# Fitting a minibinder to a SnoaL-like domain

This site posed a problem of mixed chemistry. On the target, a SnoaL-like domain-containing protein from Actinomycetes, leucine, methionine and valine side chains lay among several aspartates. A binder had to cover the greasy surface without stranding those carboxylates, which are costly to take out of water unless they find a partner. All structures and binding outcomes here came from computation, and none was measured experimentally.

Target sequence: MTSGDLATRYLTEVSNERDPERRRKAIEGLFDEAIRYVDQDGPVDGREAFIRRIDDLAALMGPATLFSLKRPAQGVDDLLVFHWQLGTPDDDPVLGGSDVAIVRNGRITRLYAVLD

Starting 71-residue minibinder: MKREKLSREELREIVKDIAAKPSITLLIILMRYYDVTVDEIREVLEELEKEGEAEEEVAELFRKVLDHYEN

Predicted starting complex, target first:
Amino acid sequence: MTSGDLATRYLTEVSNERDPERRRKAIEGLFDEAIRYVDQDGPVDGREAFIRRIDDLAALMGPATLFSLKRPAQGVDDLLVFHWQLGTPDDDPVLGGSDVAIVRNGRITRLYAVLD
Amino acid sequence: MKREKLSREELREIVKDIAAKPSITLLIILMRYYDVTVDEIREVLEELEKEGEAEEEVAELFRKVLDHYEN
Repeated sequence: MTSGDLATRYLTEVSNERDPERRRKAIEGLFDEAIRYVDQDGPVDGREAFIRRIDDLAALMGPATLFSLKRPAQGVDDLLVFHWQLGTPDDDPVLGGSDVAIVRNGRITRLYAVLD
Repeated sequence: MKREKLSREELREIVKDIAAKPSITLLIILMRYYDVTVDEIREVLEELEKEGEAEEEVAELFRKVLDHYEN
């Protein structure tokens, strides 16, 4: 399992997943129990706080929105970097961003998100 | 992708929710994802503040963010 697989799975199984229970299960499989997530609103620690932050983001966006990679994810050692966009392949994206993650034992332990 | 349009009533409810559990991230997403202007958001925020539906400190913080993203 490669670092690129984790980025794709995160976007597909978490960011694009609209069913909260499936999203929660995906987070439990992809993220460490002690995940530290950081964005413009500061850090949250642990899966429950992370799930709440993701739920809030999902609630603002409509059901037709899809996250995708702008380009293949990149990694070195335990560092994973990926760039995403929100939209469809046929139109210009409405939102984009960059994430930096630390991966340990096949799970994300730290995730930093920066909006474009 | 065409940015989604909002009625004034819809915008008001979104801004109210974002201000109640204040989030800079969600405010940025609102500005980028929806077809709204910074001025429209300012007007709604002012209305909410006058009505006691948004805390003064939160409204001040959000105005600083909106100033940064003004076209």

The binder laid its second helix across the site, with further contacts from its first helix and its loops. Each step altered the incumbent, the best design so far, and was compared with it.

## Step 1: I29V and Y34V

Binder Ile29 and Tyr34 both rested against target Leu60, and the tyrosine also hydrogen-bonded to its backbone. With valine at both positions, the design was predicted to bind worse. Val29 reached target Leu57 and Leu60, but Val34 made no lasting contact, and several contacts elsewhere disappeared. Losing the tyrosine's interactions was a plausible cause, though this pair alone could not establish it.

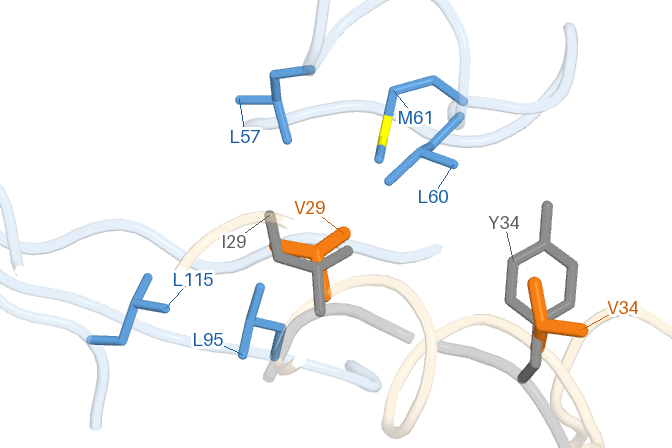
I29V and Y34V near target Leu57, Leu60 and Met61, with old side chains in gray, new ones in orange and target residues in blue. Dashes in these pictures mark polar contacts in a single prediction; some don't hold up in repeat predictions, and the text doesn't count them.

## Step 2: I28A

Binder Ile28, in the second helix, lay against target Leu115. Trimming it to alanine was predicted to be damaging. The model could not place this variant with confidence, so its contacts were unknown, but a methyl group probably fell short of the leucine.

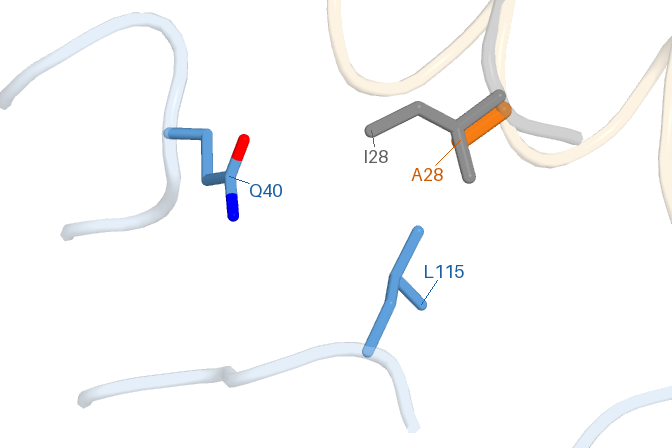
I28A with target Gln40 and Leu115.

## Step 3: M1K

The binder's N-terminal Met1 touched target Asp91 and Val94 and made a backbone hydrogen bond to Asp91. Lysine left predicted affinity about the same, and the incumbent stayed. Lys1 held no persistent contact, while binder Tyr33 gained a hydrogen bond to target Thr65. The methionine's contacts apparently counted for little.

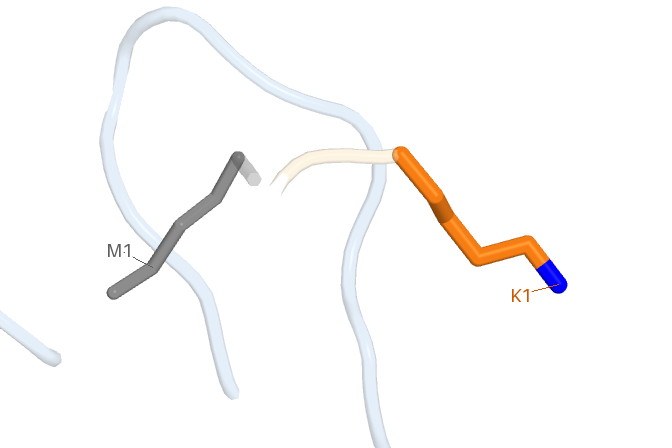
M1K, with the old binder laid onto the new pose and no target residue near enough to draw.

## Step 4: I29W and L30W

Binder Ile29 contacted target Leu60, which Leu30 only grazed. Two tryptophans here gave a predicted loss, and no reliable pose emerged. Adjacent indoles may have been too bulky for this helix face, although either could have been responsible.

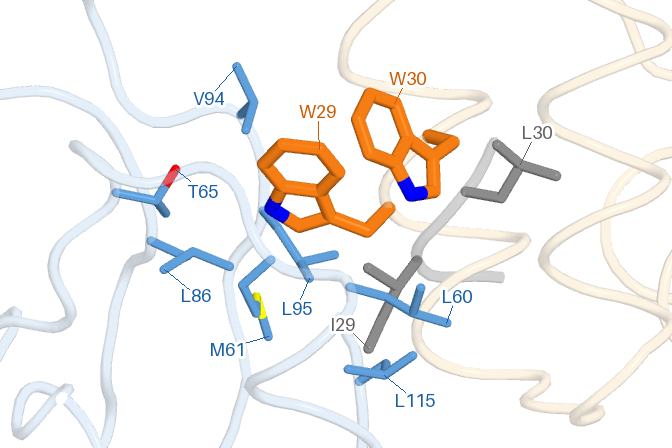
I29W and L30W with target residues including Leu60, Met61 and Leu95.

## Step 5: I28S

Serine replaced binder Ile28, the partner of target Leu115. The variant scored below the incumbent, and its placement was uncertain. Alanine and serine both removed most of the side chain, suggesting that this position needed nonpolar reach.

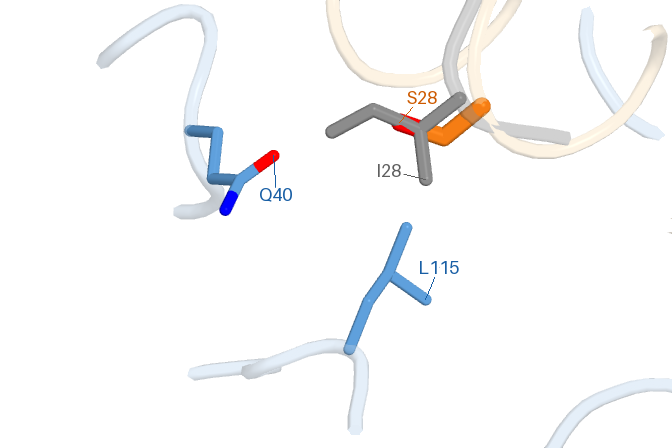
I28S beside target Gln40 and Leu115.

## Step 6: S23D

Binder Ser23, in the loop just before the second helix, hydrogen-bonded to target Asp41. Aspartate was predicted to bind far worse. No dependable pose was available, but the chemistry suggested a reason: a hydroxyl donor had become a negative charge beside another carboxylate.

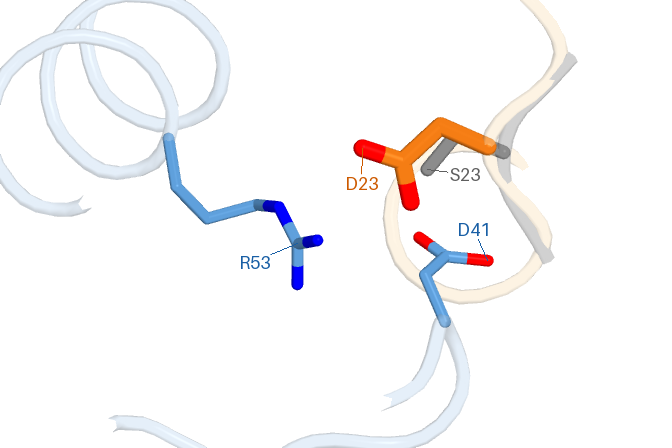
S23D, laid onto the earlier design's pose, with target Asp41 and Arg53.

## Step 7: Y34F

Binder Tyr34, just past the second helix, met target Leu60 through both packing and a backbone hydrogen bond. Predicted affinity was lower with phenylalanine, and the binding geometry was unresolved. Since the ring remained, the missing hydroxyl was the likely cause, consistent with the loss when valine occupied this position.

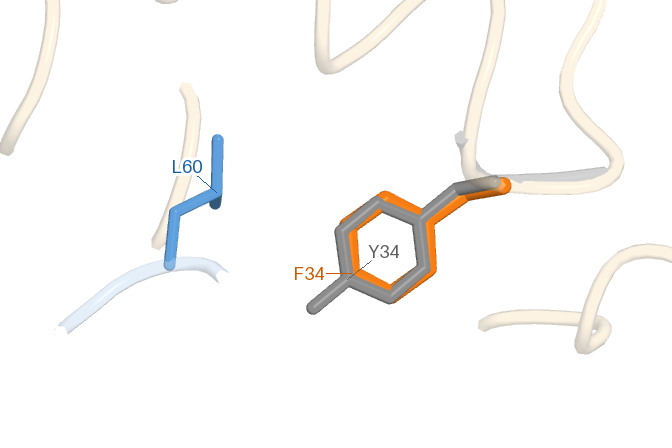
Y34F next to target Leu60.

## Step 8: T25P and I28L

Binder Thr25 touched target Asp39 and hydrogen-bonded to Asp41, partly through its own backbone, while Ile28 met target Leu115. Proline and leucine together produced a large predicted loss, with no trustworthy pose. Proline has neither an amide hydrogen nor a hydroxyl to offer Asp41, which made it a natural suspect, but the leucine's share was unknown.

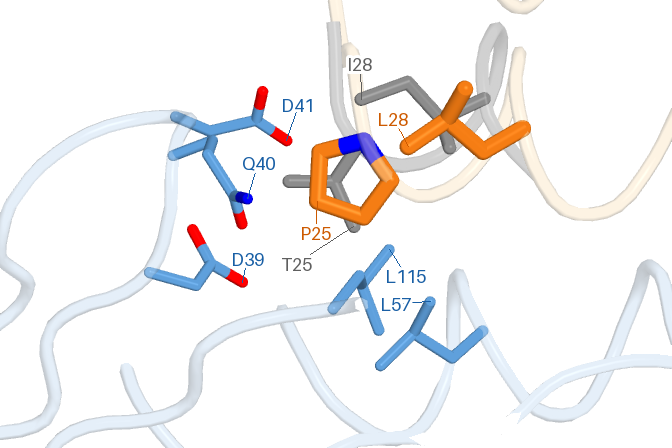
T25P and I28L with target Asp39, Gln40, Asp41 and Leu115.

## Step 9: I29V

This step changed only binder Ile29, which lay against target Leu60. The valine variant was predicted to bind far better and became the incumbent. Although smaller, Val29 contacted target Met61 and Leu95 as well as Leu60. Removing a carbon perhaps let the helix settle more snugly into the hydrophobic patch. The result also pointed to Y34V as the liability in step 1, where it had masked a favorable substitution.

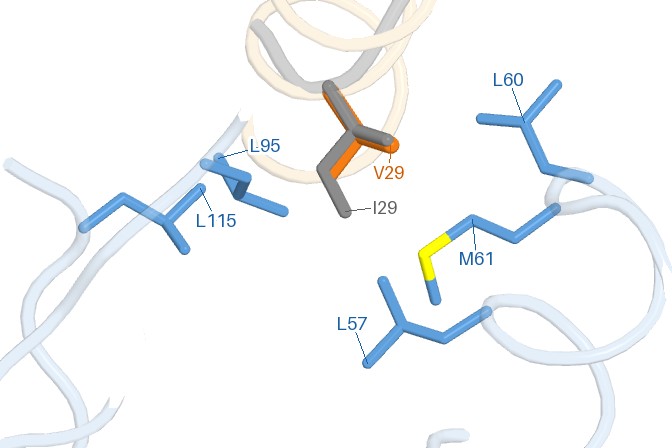
I29V among target Leu57, Leu60, Met61, Leu95 and Leu115.

## Step 10: E53L

Binder Glu53 sat in a loop and had no regular partner on the target. Leucine there scored far below the incumbent. It made no lasting contact either. Binder Met1 lost a backbone hydrogen bond to target Asp92 and Tyr33 gained a bond to target Thr65, but these shifts did not explain so large a drop. An effect on the binder's own fold was possible.

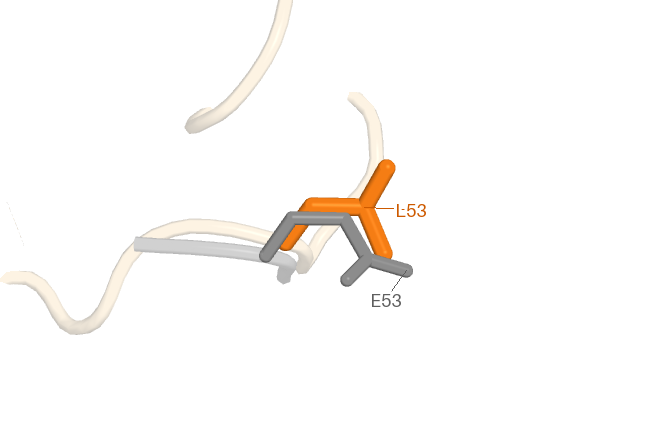
E53L, with the old binder laid onto the new pose and no target residue within drawing range.

## Step 11: K2E and R32F

Binder Lys2 only brushed target Val94, whereas Arg32 lay along target Leu95 and hydrogen-bonded to the backbone of Asp116. The pair of substitutions was predicted to be severely damaging, and the complex could not be modelled confidently. Phenylalanine could not supply arginine's hydrogen bond, and both changes made the binder more negative against an acidic site. Either could have mattered.

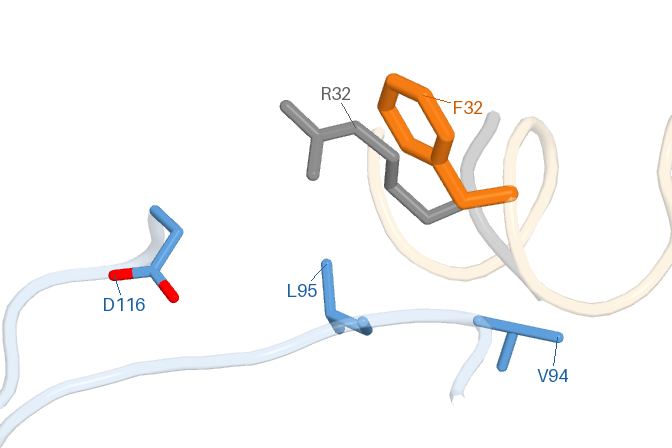
R32F with target Val94, Leu95 and Asp116.

## Step 12: I14K and I24V

Binder Ile14, in the first helix, scarcely reached target Leu60. Ile24, at the start of the second, touched target Gln40 and bonded through its backbone to Asp41. The double substitution brought a predicted gain and was carried forward.

Lys14 remained marginal, and Val24 preserved the isoleucine's interactions. The new contacts arose elsewhere, from binder Ile18 to target Leu60, Lys21 to target Asp56, and Met1 to target Asp91. The first helix may have seated more closely, but neither substitution could be credited alone.

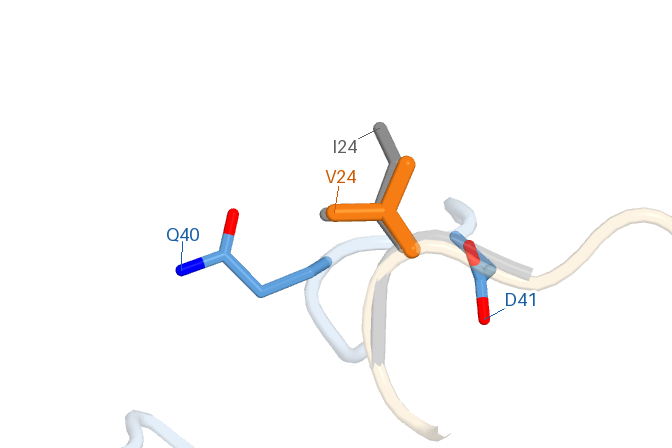
I24V beside target Gln40 and Asp41.

## Step 13: M1S and R3K

Binder Met1 now lay against target Thr65, Gly87, Asp91 and Val94, and Arg3 also touched Val94. With serine and lysine in their places, predicted affinity was lower. Ser1 contacted target Asp92 and hydrogen-bonded to its backbone, and Lys3 retained Val94. Further away, binder Ile18 and Lys21 lost their packing, and Thr25 lost a hydrogen bond to the backbone of target Gln40. Because M1K had been tolerated, a small shift of the whole binder seemed likelier than a specific need for methionine.

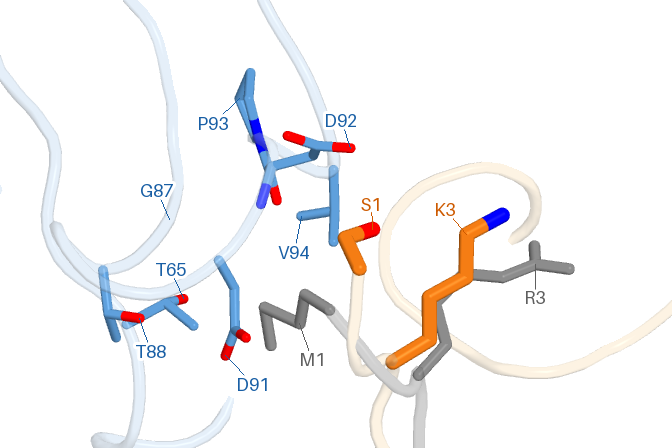
M1S and R3K with target residues including Asp91, Asp92 and Val94.

## Step 14: K21M and L26V

Binder Lys21 formed a salt bridge with target Asp56, and Leu26 spanned target Asp56, Leu57 and Leu60. The methionine and valine variant was predicted to bind far worse. Met21 merely skimmed target Arg52, Val26 kept only Leu57, and binder Ile18 came away from Leu60. Charge pairing and hydrophobic cover of the same target helix were lost together, and both probably contributed.

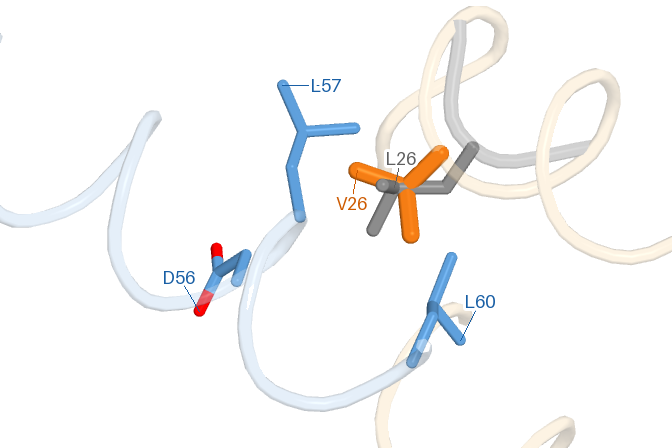
L26V facing target Asp56, Leu57 and Leu60.

## Step 15: K21P

Proline replaced binder Lys21, the first-helix residue paired with target Asp56. This scored below the incumbent. Pro21 had no stable contact, and binder Ile18 again left target Leu60, although Tyr33 picked up target Gly62. The lost salt bridge was a likely cause, possibly compounded by proline distorting the helix.

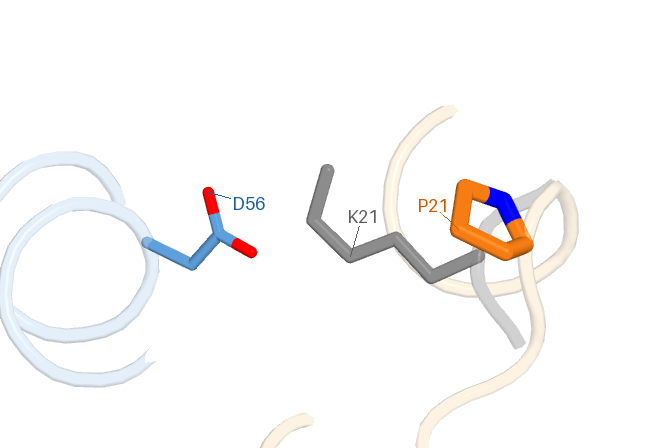
K21P opposite target Asp56.

## Step 16: P22G

Binder Pro22, in the loop between the first two helices, made only glancing contact with target Asp41. Glycine was predicted to be advantageous, and this design became the incumbent. Gly22 was just as peripheral; binder Tyr33 gained contact with target Val94, while Val29 lost target Met61. That exchange did not clearly explain the gain, though a more flexible turn might have eased the fit of the neighboring residues.

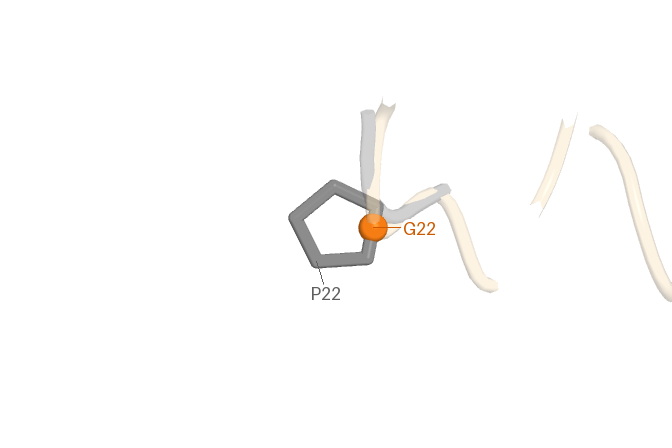
P22G, with no target residue close enough to be shown.

## Step 17: Y33F

Binder Tyr33 nestled among target Met61, Gly62, Thr65, Leu86 and Val94, hydrogen-bonding to Thr65 and the Gly62 backbone. Removing its hydroxyl caused a large predicted loss. Phe33 kept the same neighbors but neither hydrogen bond, while binder Thr25 lost target Asp39 and Val29 lost target Leu95. The hydroxyl therefore appeared to fix the helix in position in a way that the ring alone could not.

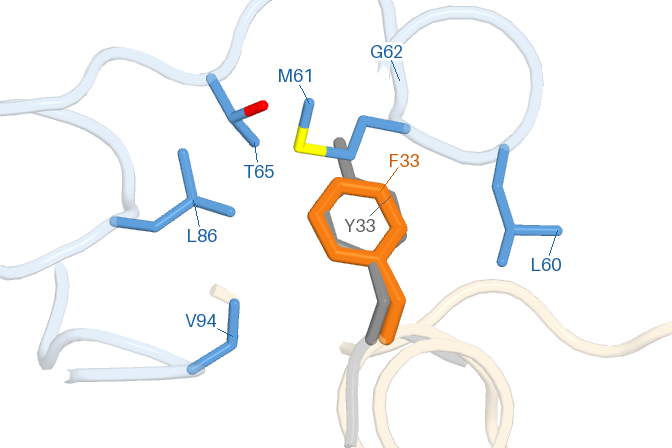
Y33F surrounded by target Met61, Gly62, Thr65, Leu86 and Val94.

## Step 18: K21E and Y33W

These substitutions replaced binder Lys21, salt-bridged to target Asp56, and Tyr33, hydrogen-bonded to target Gly62 and Thr65. Predicted affinity was far lower. Glu21 put a negative charge near Asp56. Trp33 extended to target Gly87 and Thr88 and bonded to the Met61 backbone, but lacked the tyrosine's hydrogen bonds. Repulsion and an altered fit were both plausible, and their effects were not separated.

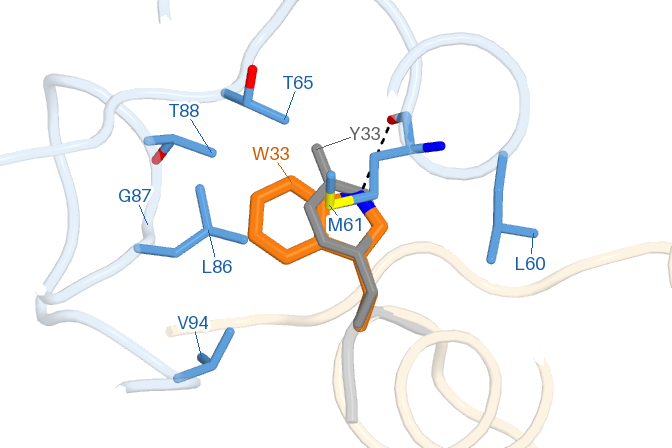
Y33W with target residues including Met61, Thr65, Leu86, Thr88 and Val94.

## Step 19: M1Q

Binder Met1 stretched across target Thr65, Gly87, Thr88, Asp91 and Val94. Glutamine was predicted to be tolerated, with no clear change, so the incumbent was retained. Gln1 found no lasting partner, and binder Lys2 touched target Asp91 instead. As with M1K, the terminal contacts looked dispensable.

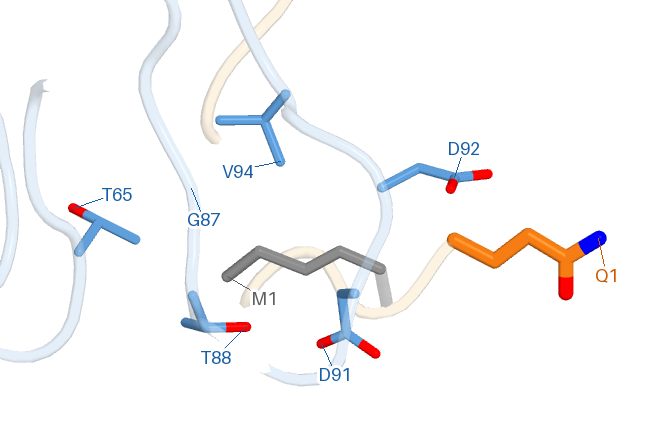
M1Q near target Thr65, Asp91, Asp92 and Val94.

## What the target wants from a binder

The best design came from step 16 and carried I14K, P22G, I24V and I29V. It was predicted to bind far better than the start, with a confidently modelled interface.

Final sequence: MKREKLSREELREKVKDIAAKGSVTLLIVLMRYYDVTVDEIREVLEELEKEGEAEEEVAELFRKVLDHYEN

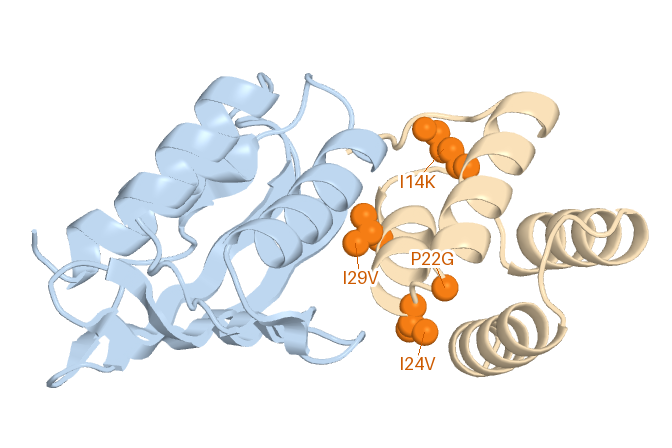
The final complex, with the target in pale blue, the binder in pale orange and side chains that differ from the start as orange spheres.

The predictions favored a closely fitted aliphatic core. Binder position 29 did best with valine against target Leu60 and Leu95, while position 28 preferred isoleucine to small residues against target Leu115. Binder Ile18, Leu26 and Leu30 completed the cover of target Leu60, although they were never varied singly.

Around that core, the predictions favored precisely placed polar groups. Binder positions 33 and 34 wanted tyrosine, apparently for hydrogen bonds to target Gly62, Thr65 and Leu60. Target Asp41 was served by donors from binder Ser23, Thr25 and the backbone at 24 and 25, and target Asp56 by a positive charge at binder position 21. Binder Arg32 offered both packing and a hydrogen bond, though its value was not isolated. Glycine suited the binder's turn at 22, and position 1 accepted lysine or glutamine.

The changes to avoid, by these predictions, were acidic residues facing the target's aspartates, loss of either tyrosine hydroxyl, paired tryptophans in the core, and proline at binder position 21 or probably 25. Binder Glu53 was also best left in place, despite lying outside the modelled interface.